Designing an antibody Fv against a DUF2789 domain-containing protein

The starting design is an antibody Fv that sits across helices and adjoining loops of its target, a DUF2789 domain-containing protein from Pseudomonadota.

Target: MDTSPHNFAALFKQLGLPNSHQEIDAFLAAHRLADGQALADAPFWNAAQAEFLREALEEDSDWAEEVDELACRLSR

Starting design: VH: QVQLVQSGAEVKKPGASVKVSCKASGYTFTDYFINWMRQAPGQGLEWMGWIYPKDGGTTYADKFQGRVTFTLDTSISTAYMELSRLRSDDTAVYYCARSDVETFTGALDYWGQGTLVTVSS VL: DVVMTQSPLSLPVTLGQPASISCRSSQSVTSGVGVSNLHWYLQKPGQSPQLLIYLASDRYSGVPDRFSGSGSGTDFTLKISRVEAEDVGVYYCMQVFDELRTFGQGTKLEIK

Folding the sequences together gives this model.
């Protein structure tokens, strides 16, 4: 899946995060999921962000592909 | 303790350039963006842009695009702001401040003491 | 081009009384999940600005609980429940919109 900054820019804006190319790269470099940790359970989300991420995957929303790729990028 | 210490006051003539330094200590320099602001006498704060010390990436506010340049010397944990083709209305106190990459809110939690730049005609 | 408008611009207050400062944006700064990228700063006389409130309502470390922030969308409020002498200064709101940051014009709080 193409996870260009434009796709992530929209996701980051939805999450209420700064969403420039550089800020997205900085976020991805600064955060990692623990082995086996679900994306929505990571400690760096607030409750609303976590719920959005959980629902996007559980309900196969229009965001599901971007959220799956976010989880992949944070697992590296 | 986290500190941002800026270079001293400058007096410049119109048409010159000025370079203000901002030396960081007490934290991992590459974990925070360095933002630059200015405040003309008796006026409010104005954001000029930021630089990311990890890779040197920059964003400049449109008003300053083409006149301002942000640079780094990571070996001494120092950021620089250079403003060229100075005009009298560039007279201001210039501030650096950091924003946390980890919390990622864009909030400016620590500020330098400010550097007065006076441009006299 | 987000414009941040503060009111009032000048706020004289009697010690121990409440104070309220408004910040209005020309566009919503609240995300789809309800996160508001709106921060408040105090610049005391002769000092650099200091962070008070981030994300509209979260107090920064060491900020007394007499300070509170609220609001969403385009309308935000900073409240001080009981003004103390050390609260004198200029209060600024700041928004983060995409990659841009914009300050309000400031509200000068003075003791009457």
């Amino acid at each position: 899946m193409d996870t260009s900054p434009h796709n992530f820019a929209a996701l980051f804006k939805q999450l209420g995060l700064p969403n420039s190319h550089q800020e997205i790269d900085a976020f991805l470099a600064a955060h990692r999921l623990a082995d086996g940790q679900a994306l929505a359970d990571a400690p760096f989300w607030n409750a609303a962000q976590a719920e959005f991420l959980r629902e996007a995957l559980e309900e196969d929303s229009d965001w599901a592909e971007e959220v799956d790729e976010l989880a992949c990028r944070l697992s590296r | 303790q986290v500190q941002l210490v800026q270079s001293g006051a400058e007096v410049k003539k119109p048409g010159a350039s000025v370079k203000v330094s901002c030396k960081a200590s007490g934290y991992t320099f590459t974990d925070y963006f360095i933002n630059w602001m200015r405040q003309a006498p008796g006026q409010g704060l104005e954001w000029m842009g930021w630089i990311y010390p990890k890779d040197g990436g920059t964003t400049y506010a449109d008003k300053f695009q083409g006149r301002v340049t942000f640079t780094l010397d990571t070996s001494i944990s120092t950021a620089y702001m250079e403003l060229s083709r100075l005009r009298s209305d560039d007279t201001a106190v210039y501030y650096c401040a950091r924003s946390d990459v980890e919390t990622f809110t864009g909030a400016l939690d620590y500020w330098g003491q400010g550097t007065l730049v006076t441009v006299s005609s | 081009d987000v414009v941040m408008t503060q009111s009032p611009l000048s706020l004289p207050v009697t010690l121990g009384q409440p104070a309220s400062i408004s910040c209005r944006s020309s566009q919503s700064v609240t995300s789809g999940v309800g996160v508001s990228n709106l921060h408040w700063y105090l610049q005391k006389p002769g000092q650099s600005p200091q962070l008070l409130i981030y994300l509209a309502s979260d107090r920064y470390s060491g900020v007394p609980d007499r300070f509170s922030g609220s609001g969403s969308g385009t309308d935000f409020t900073l409240k001080i429940s009981r003004v103390e002498a050390e609260d004198v200064g200029v209060y600024y709101c700041m928004q983060v919109f995409d990659e841009l940051r914009t300050f309000g014009q400031g509200t000068k709080l003075e003791i009457k």

Numbering is sequential along each chain, not by an antibody scheme. The heavy chain's binding loops (CDRs) cover target Q22, E23, A26, F27 and H31. Light CDR-L1 hydrogen-bonds to the backbone of target Q14 and G16, while light D98 and R101 form salt bridges with target K13 and E23, respectively.

All structures and binding effects here are computed, and only experiments could confirm them. Each mutant is made from, and compared with, the best design so far, called the parent.

Mutant 1. Light V35D would impair recognition of the target. True? Prediction: True, recognition would be impaired. In the parent, this CDR-L1 valine rests against target G16. With aspartate, no reliable bound arrangement emerges. A charge is probably costly to shield from water against a glycine, which offers no opposite charge. Valine stays.

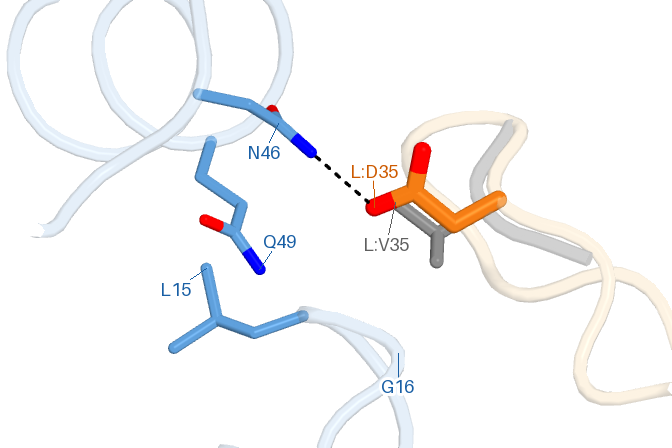
Light V35D near target L15, G16, N46 and Q49, with the old side chain gray, the new one orange and target residues blue. Only one of the repeated predictions is pictured each time, with dashes for its possible hydrogen bonds; the description keeps to bonds found in a majority of the models.

Mutant 2. Does light V33D make the association less stable? Prediction: Yes, far less stable. Light V33, in CDR-L1, nestles among target Q14, L15, A48 and F52, and its backbone hydrogen-bonds to that of Q14. The mutant cannot be placed with confidence, plausibly because this largely nonpolar pocket cannot accommodate a buried carboxylate. The change is dropped.

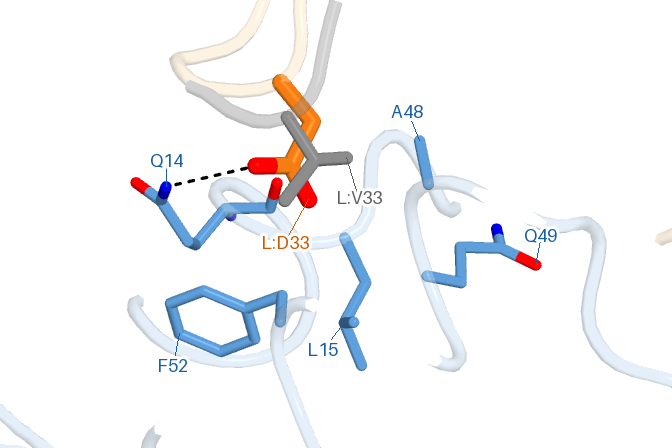
Light V33D with target Q14, L15, A48, Q49 and F52.

Mutant 3. True or false: relative to the parent, light V35W would favor binding? Prediction: False; it would disfavor binding. Tryptophan replaces the valine lying against target G16, and the mutant's position on the target is uncertain. Since both charge and bulk fare worse here, the site seems to suit a compact, nonpolar side chain. The parent stands.

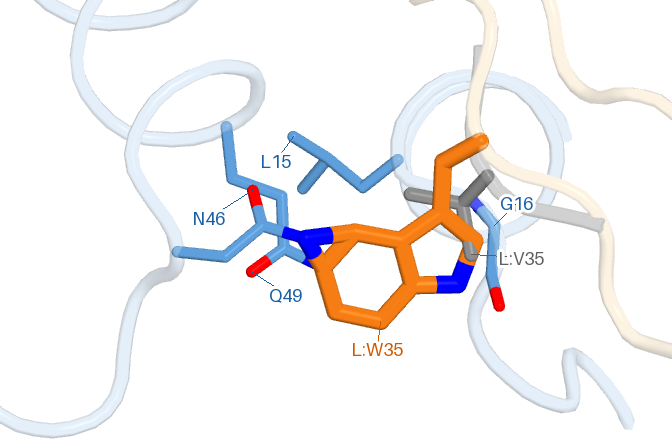
Light V35W with target L15, G16, N46 and Q49.

Mutant 4. Is heavy G57F tolerated without loss of affinity? Prediction: Yes, with affinity about unchanged. The CDR-H2 glycine only grazes target Q22, whereas phenylalanine lies against target D25 and A26. Heavy V101 also gains contact with target A30. Extra contact evidently need not make a better design, and the change is not kept.

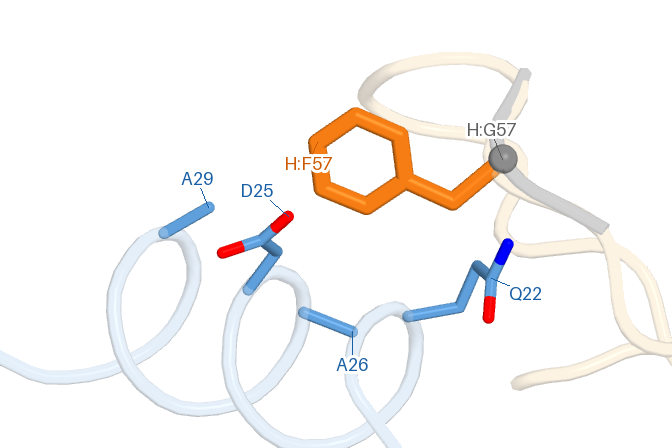
Heavy G57F with target Q22, D25, A26 and A29, the old binder laid onto the new pose.

Mutant 5. Does light S31N improve, impair or maintain binding? Prediction: It likely impairs binding. This CDR-L1 serine hydrogen-bonds to the backbone of target Q14, and the asparagine mutant has no dependable placement. Asparagine can form hydrogen bonds too, but its longer amide may not fit the spacing that suits a small hydroxyl. Serine stays.

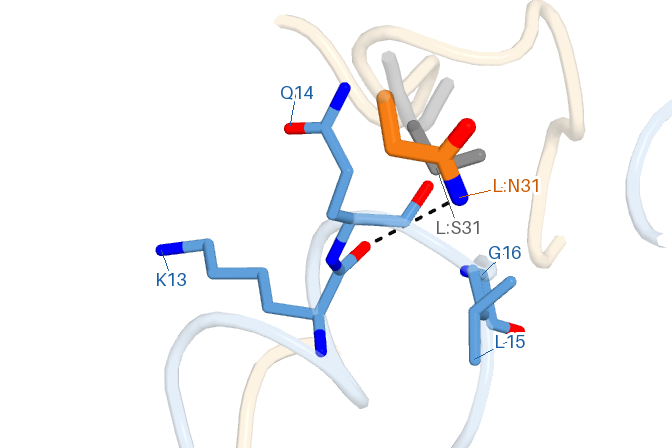
Light S31N with target K13, Q14, L15 and G16.

Mutant 6. Following heavy T105K, how does binding compare with the parent's? Prediction: The mutant binds comparably. The CDR-H3 threonine just brushes target P18, and lysine finds no lasting partner. Heavy V101 gains contact with target P18 and E23, while heavy F104 leaves target F27 and light E99 leaves target S20. These shifts may cancel out. The parent is retained.

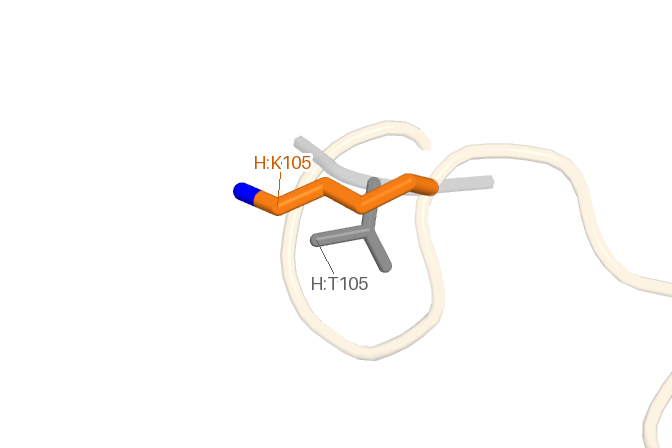
Heavy T105K, with no target residue close enough to be drawn.

Mutant 7. Heavy Y52D would impair recognition of the target. True? Prediction: Not true; recognition stays about steady. The CDR-H2 tyrosine leans on target A26, whereas aspartate scarcely reaches target Q22. The ring therefore seems to contribute little in this parent. With nothing gained, tyrosine stays.

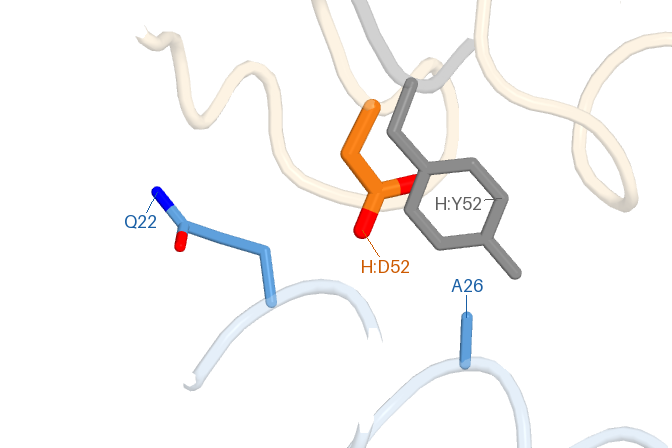
Heavy Y52D with target Q22 and A26.

Mutant 8. Does light S31I make the association less stable? Prediction: Yes, it becomes less stable. Isoleucine's side chain cannot replace serine's hydrogen bond to the backbone of target Q14, and no trustworthy complex emerges. Together with the asparagine result, this suggests a need for a small polar group. The change is discarded.

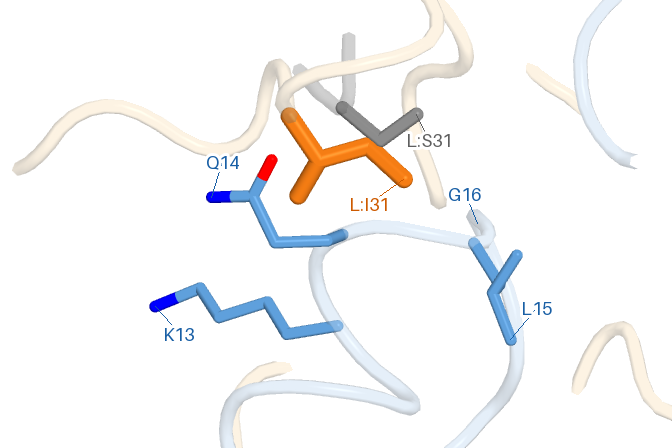
Light S31I with target K13, Q14, L15 and G16.

Mutant 9. True or false: relative to the parent, heavy T103E would favor binding? Prediction: True. Neither threonine nor glutamate at this CDR-H3 position holds a steady contact with the target, so contacts do not explain the gain. An effect on loop shape is one possibility. Heavy T103E is carried forward in the new parent.

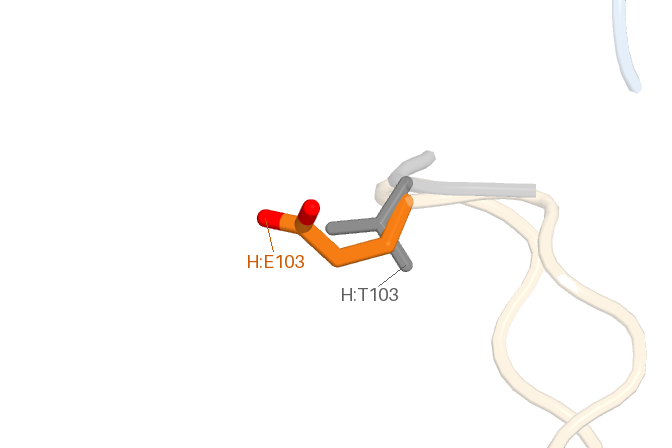
Heavy T103E, with no target residue near enough to be drawn.

Mutant 10. Is heavy F33Y tolerated without loss of affinity? Prediction: No, much affinity is lost. In the current parent, this CDR-H1 phenylalanine presses against target Q22, E23 and A26. Tyrosine adds only a hydroxyl, yet the mutant cannot be positioned reliably. There may be no room for a longer, polar-tipped ring against this helix. The change is rejected.

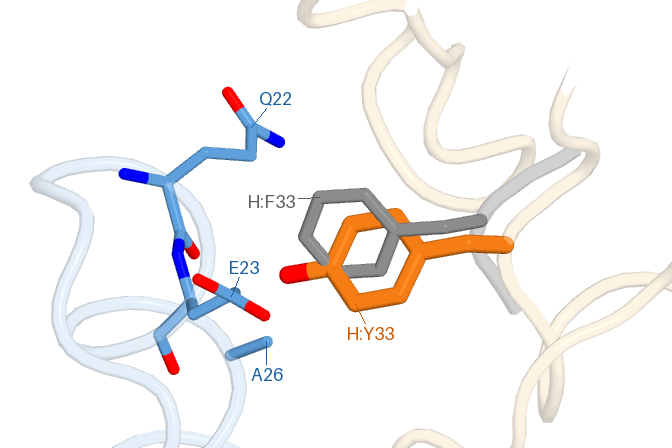
Heavy F33Y with target Q22, E23 and A26.

Mutant 11. Does heavy F33T improve, impair or maintain binding? Prediction: It likely impairs binding. Threonine gives up the ring's packing against target Q22, E23 and A26 and makes no consistent contact of its own. It is probably too short, and perhaps too polar, to fill the space. The parent stands.

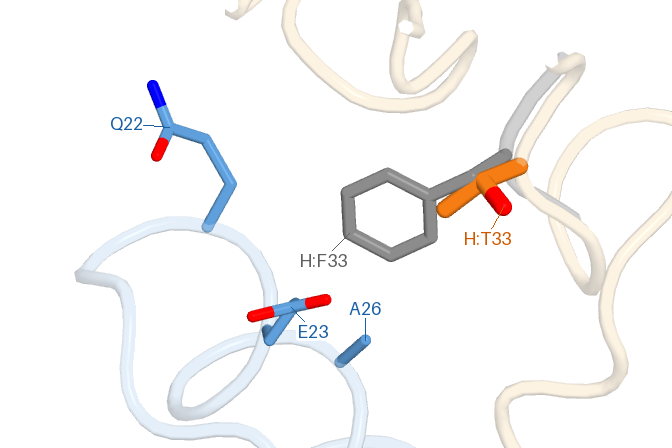
Heavy F33T with target Q22, E23 and A26.

Mutant 12. Following light S31Q, how does binding compare with the parent's? Prediction: The mutant binds worse. Glutamine lies against target K13 and G16 but lacks serine's hydrogen bond to the backbone of target Q14. Elsewhere, target Q22 gains a hydrogen bond with heavy W50 and loses contact with heavy Y52. The new contacts apparently cannot make up for serine's close polar fit, and serine stays.

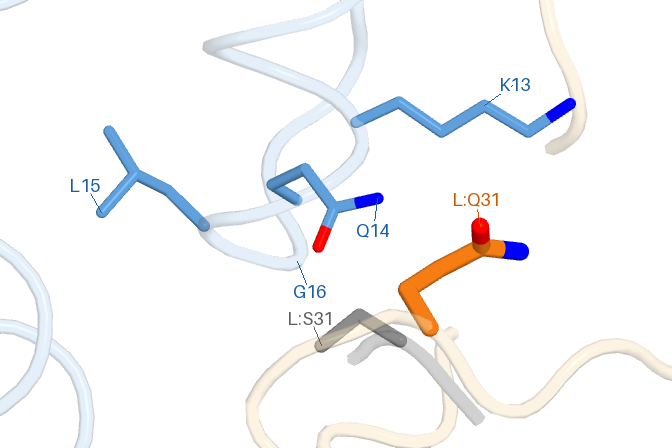
Light S31Q with target K13, Q14, L15 and G16.

Mutant 13. Heavy F33L would impair recognition of the target. True? Prediction: Not true; recognition would improve greatly. Phenylalanine spans target Q22, E23 and A26, while leucine rests only on E23, so the extent of contact does not explain the gain. Given the tyrosine and threonine results, a medium-sized nonpolar side chain may reach the helix without crowding it. Heavy F33L joins T103E in the parent.

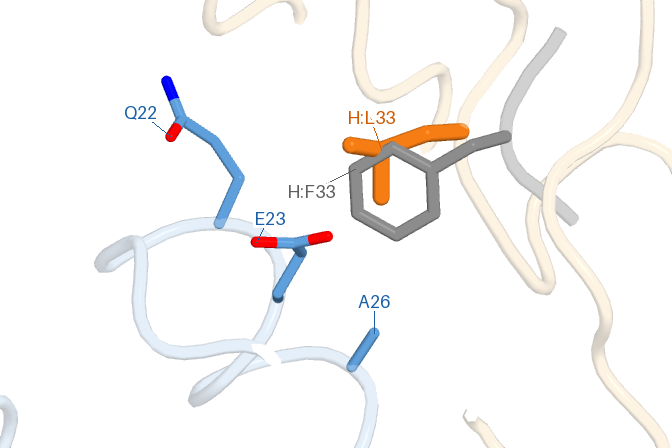
Heavy F33L with target Q22, E23 and A26.

Mutant 14. Does heavy Y32N make the association less stable? Prediction: No, it becomes more stable. The CDR-H1 tyrosine has no persistent target contact, and asparagine only skims target E23 and A26, so the benefit is probably indirect. Heavy Y52 now packs against target D25 and hydrogen-bonds to both D25 and the backbone of target A26. Heavy D55 also no longer sits close to target D25, which should ease repulsion between their negative charges. The change is carried forward.

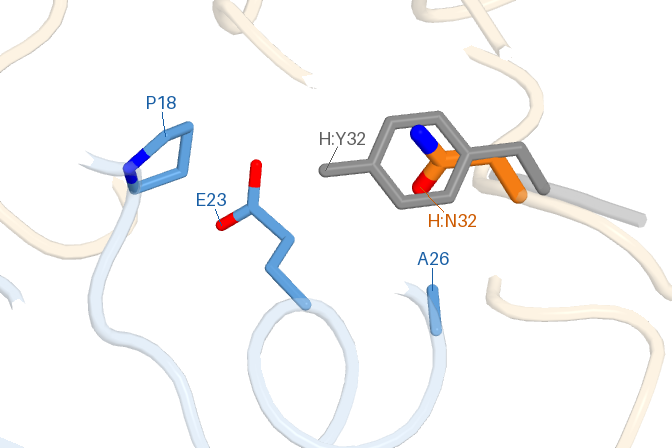
Heavy Y32N with target P18, E23 and A26.

Mutant 15. True or false: relative to the parent, heavy T105M would favor binding? Prediction: False; it would disfavor binding. Where threonine grazes target P18, methionine settles against target L17. Heavy E102 gains a backbone hydrogen bond to target H31, and light V35 gains contact with target Q49. However, heavy F104 loses its packing against target A26, A30 and H31, which may outweigh these additions. Threonine stays.

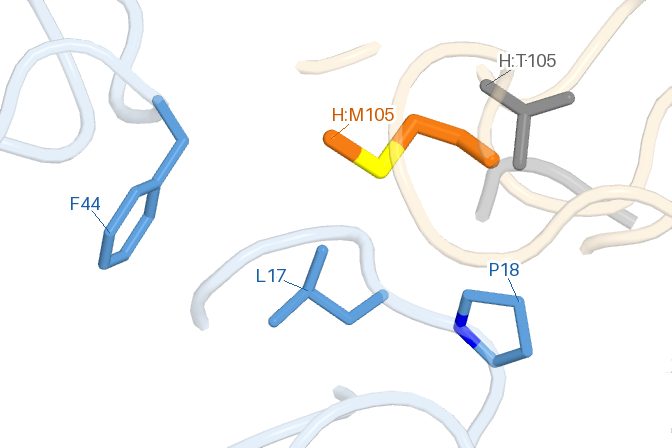
Heavy T105M with target L17, P18 and F44.

The best design overall is heavy Y32N/F33L/T103E. It is predicted to bind far better than the starting design, and its interface is modelled with confidence.

Final design: VH: QVQLVQSGAEVKKPGASVKVSCKASGYTFTDNLINWMRQAPGQGLEWMGWIYPKDGGTTYADKFQGRVTFTLDTSISTAYMELSRLRSDDTAVYYCARSDVEEFTGALDYWGQGTLVTVSS VL: DVVMTQSPLSLPVTLGQPASISCRSSQSVTSGVGVSNLHWYLQKPGQSPQLLIYLASDRYSGVPDRFSGSGSGTDFTLKISRVEAEDVGVYYCMQVFDELRTFGQGTKLEIK

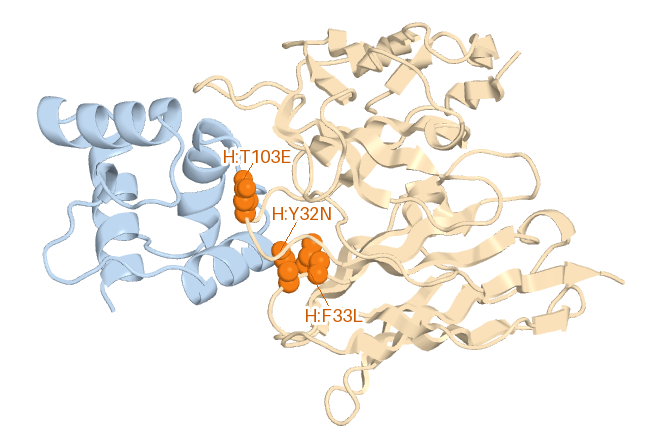
The whole final complex, with the target pale blue, the binder pale orange and the side chains of heavy Y32N/F33L/T103E as orange spheres.

What does this target want from a binder? On the light chain, the predictions favor compact CDR-L1 side chains: serine at 31 to hydrogen-bond to the backbone of target Q14, valine at 33 for the pocket lined by target L15, A48 and F52, and valine at 35 against target G16. Light N37 also bonds to the target backbone, and light D98 and R101 complement the charges of target K13 and E23, though no mutant tests these positions.

On the heavy chain, the predictions favor a medium-sized nonpolar leucine at 33 against target E23, along with asparagine at 32 and glutamate at 103, both of which seem to act indirectly. In the final model, heavy W50 covers target S20 and Q22, heavy Y52 and K54 give target D25 a hydrogen bond and a salt bridge, and the ring of heavy F104 lies across target A26, F27, A30 and H31.

The predictions argue against aspartate at light 33 or 35, tryptophan at light 35, larger replacements for light S31, tyrosine or threonine at heavy 33, and methionine at heavy 105. Overall, they appear to favor a close match of size and polarity over simply adding contact.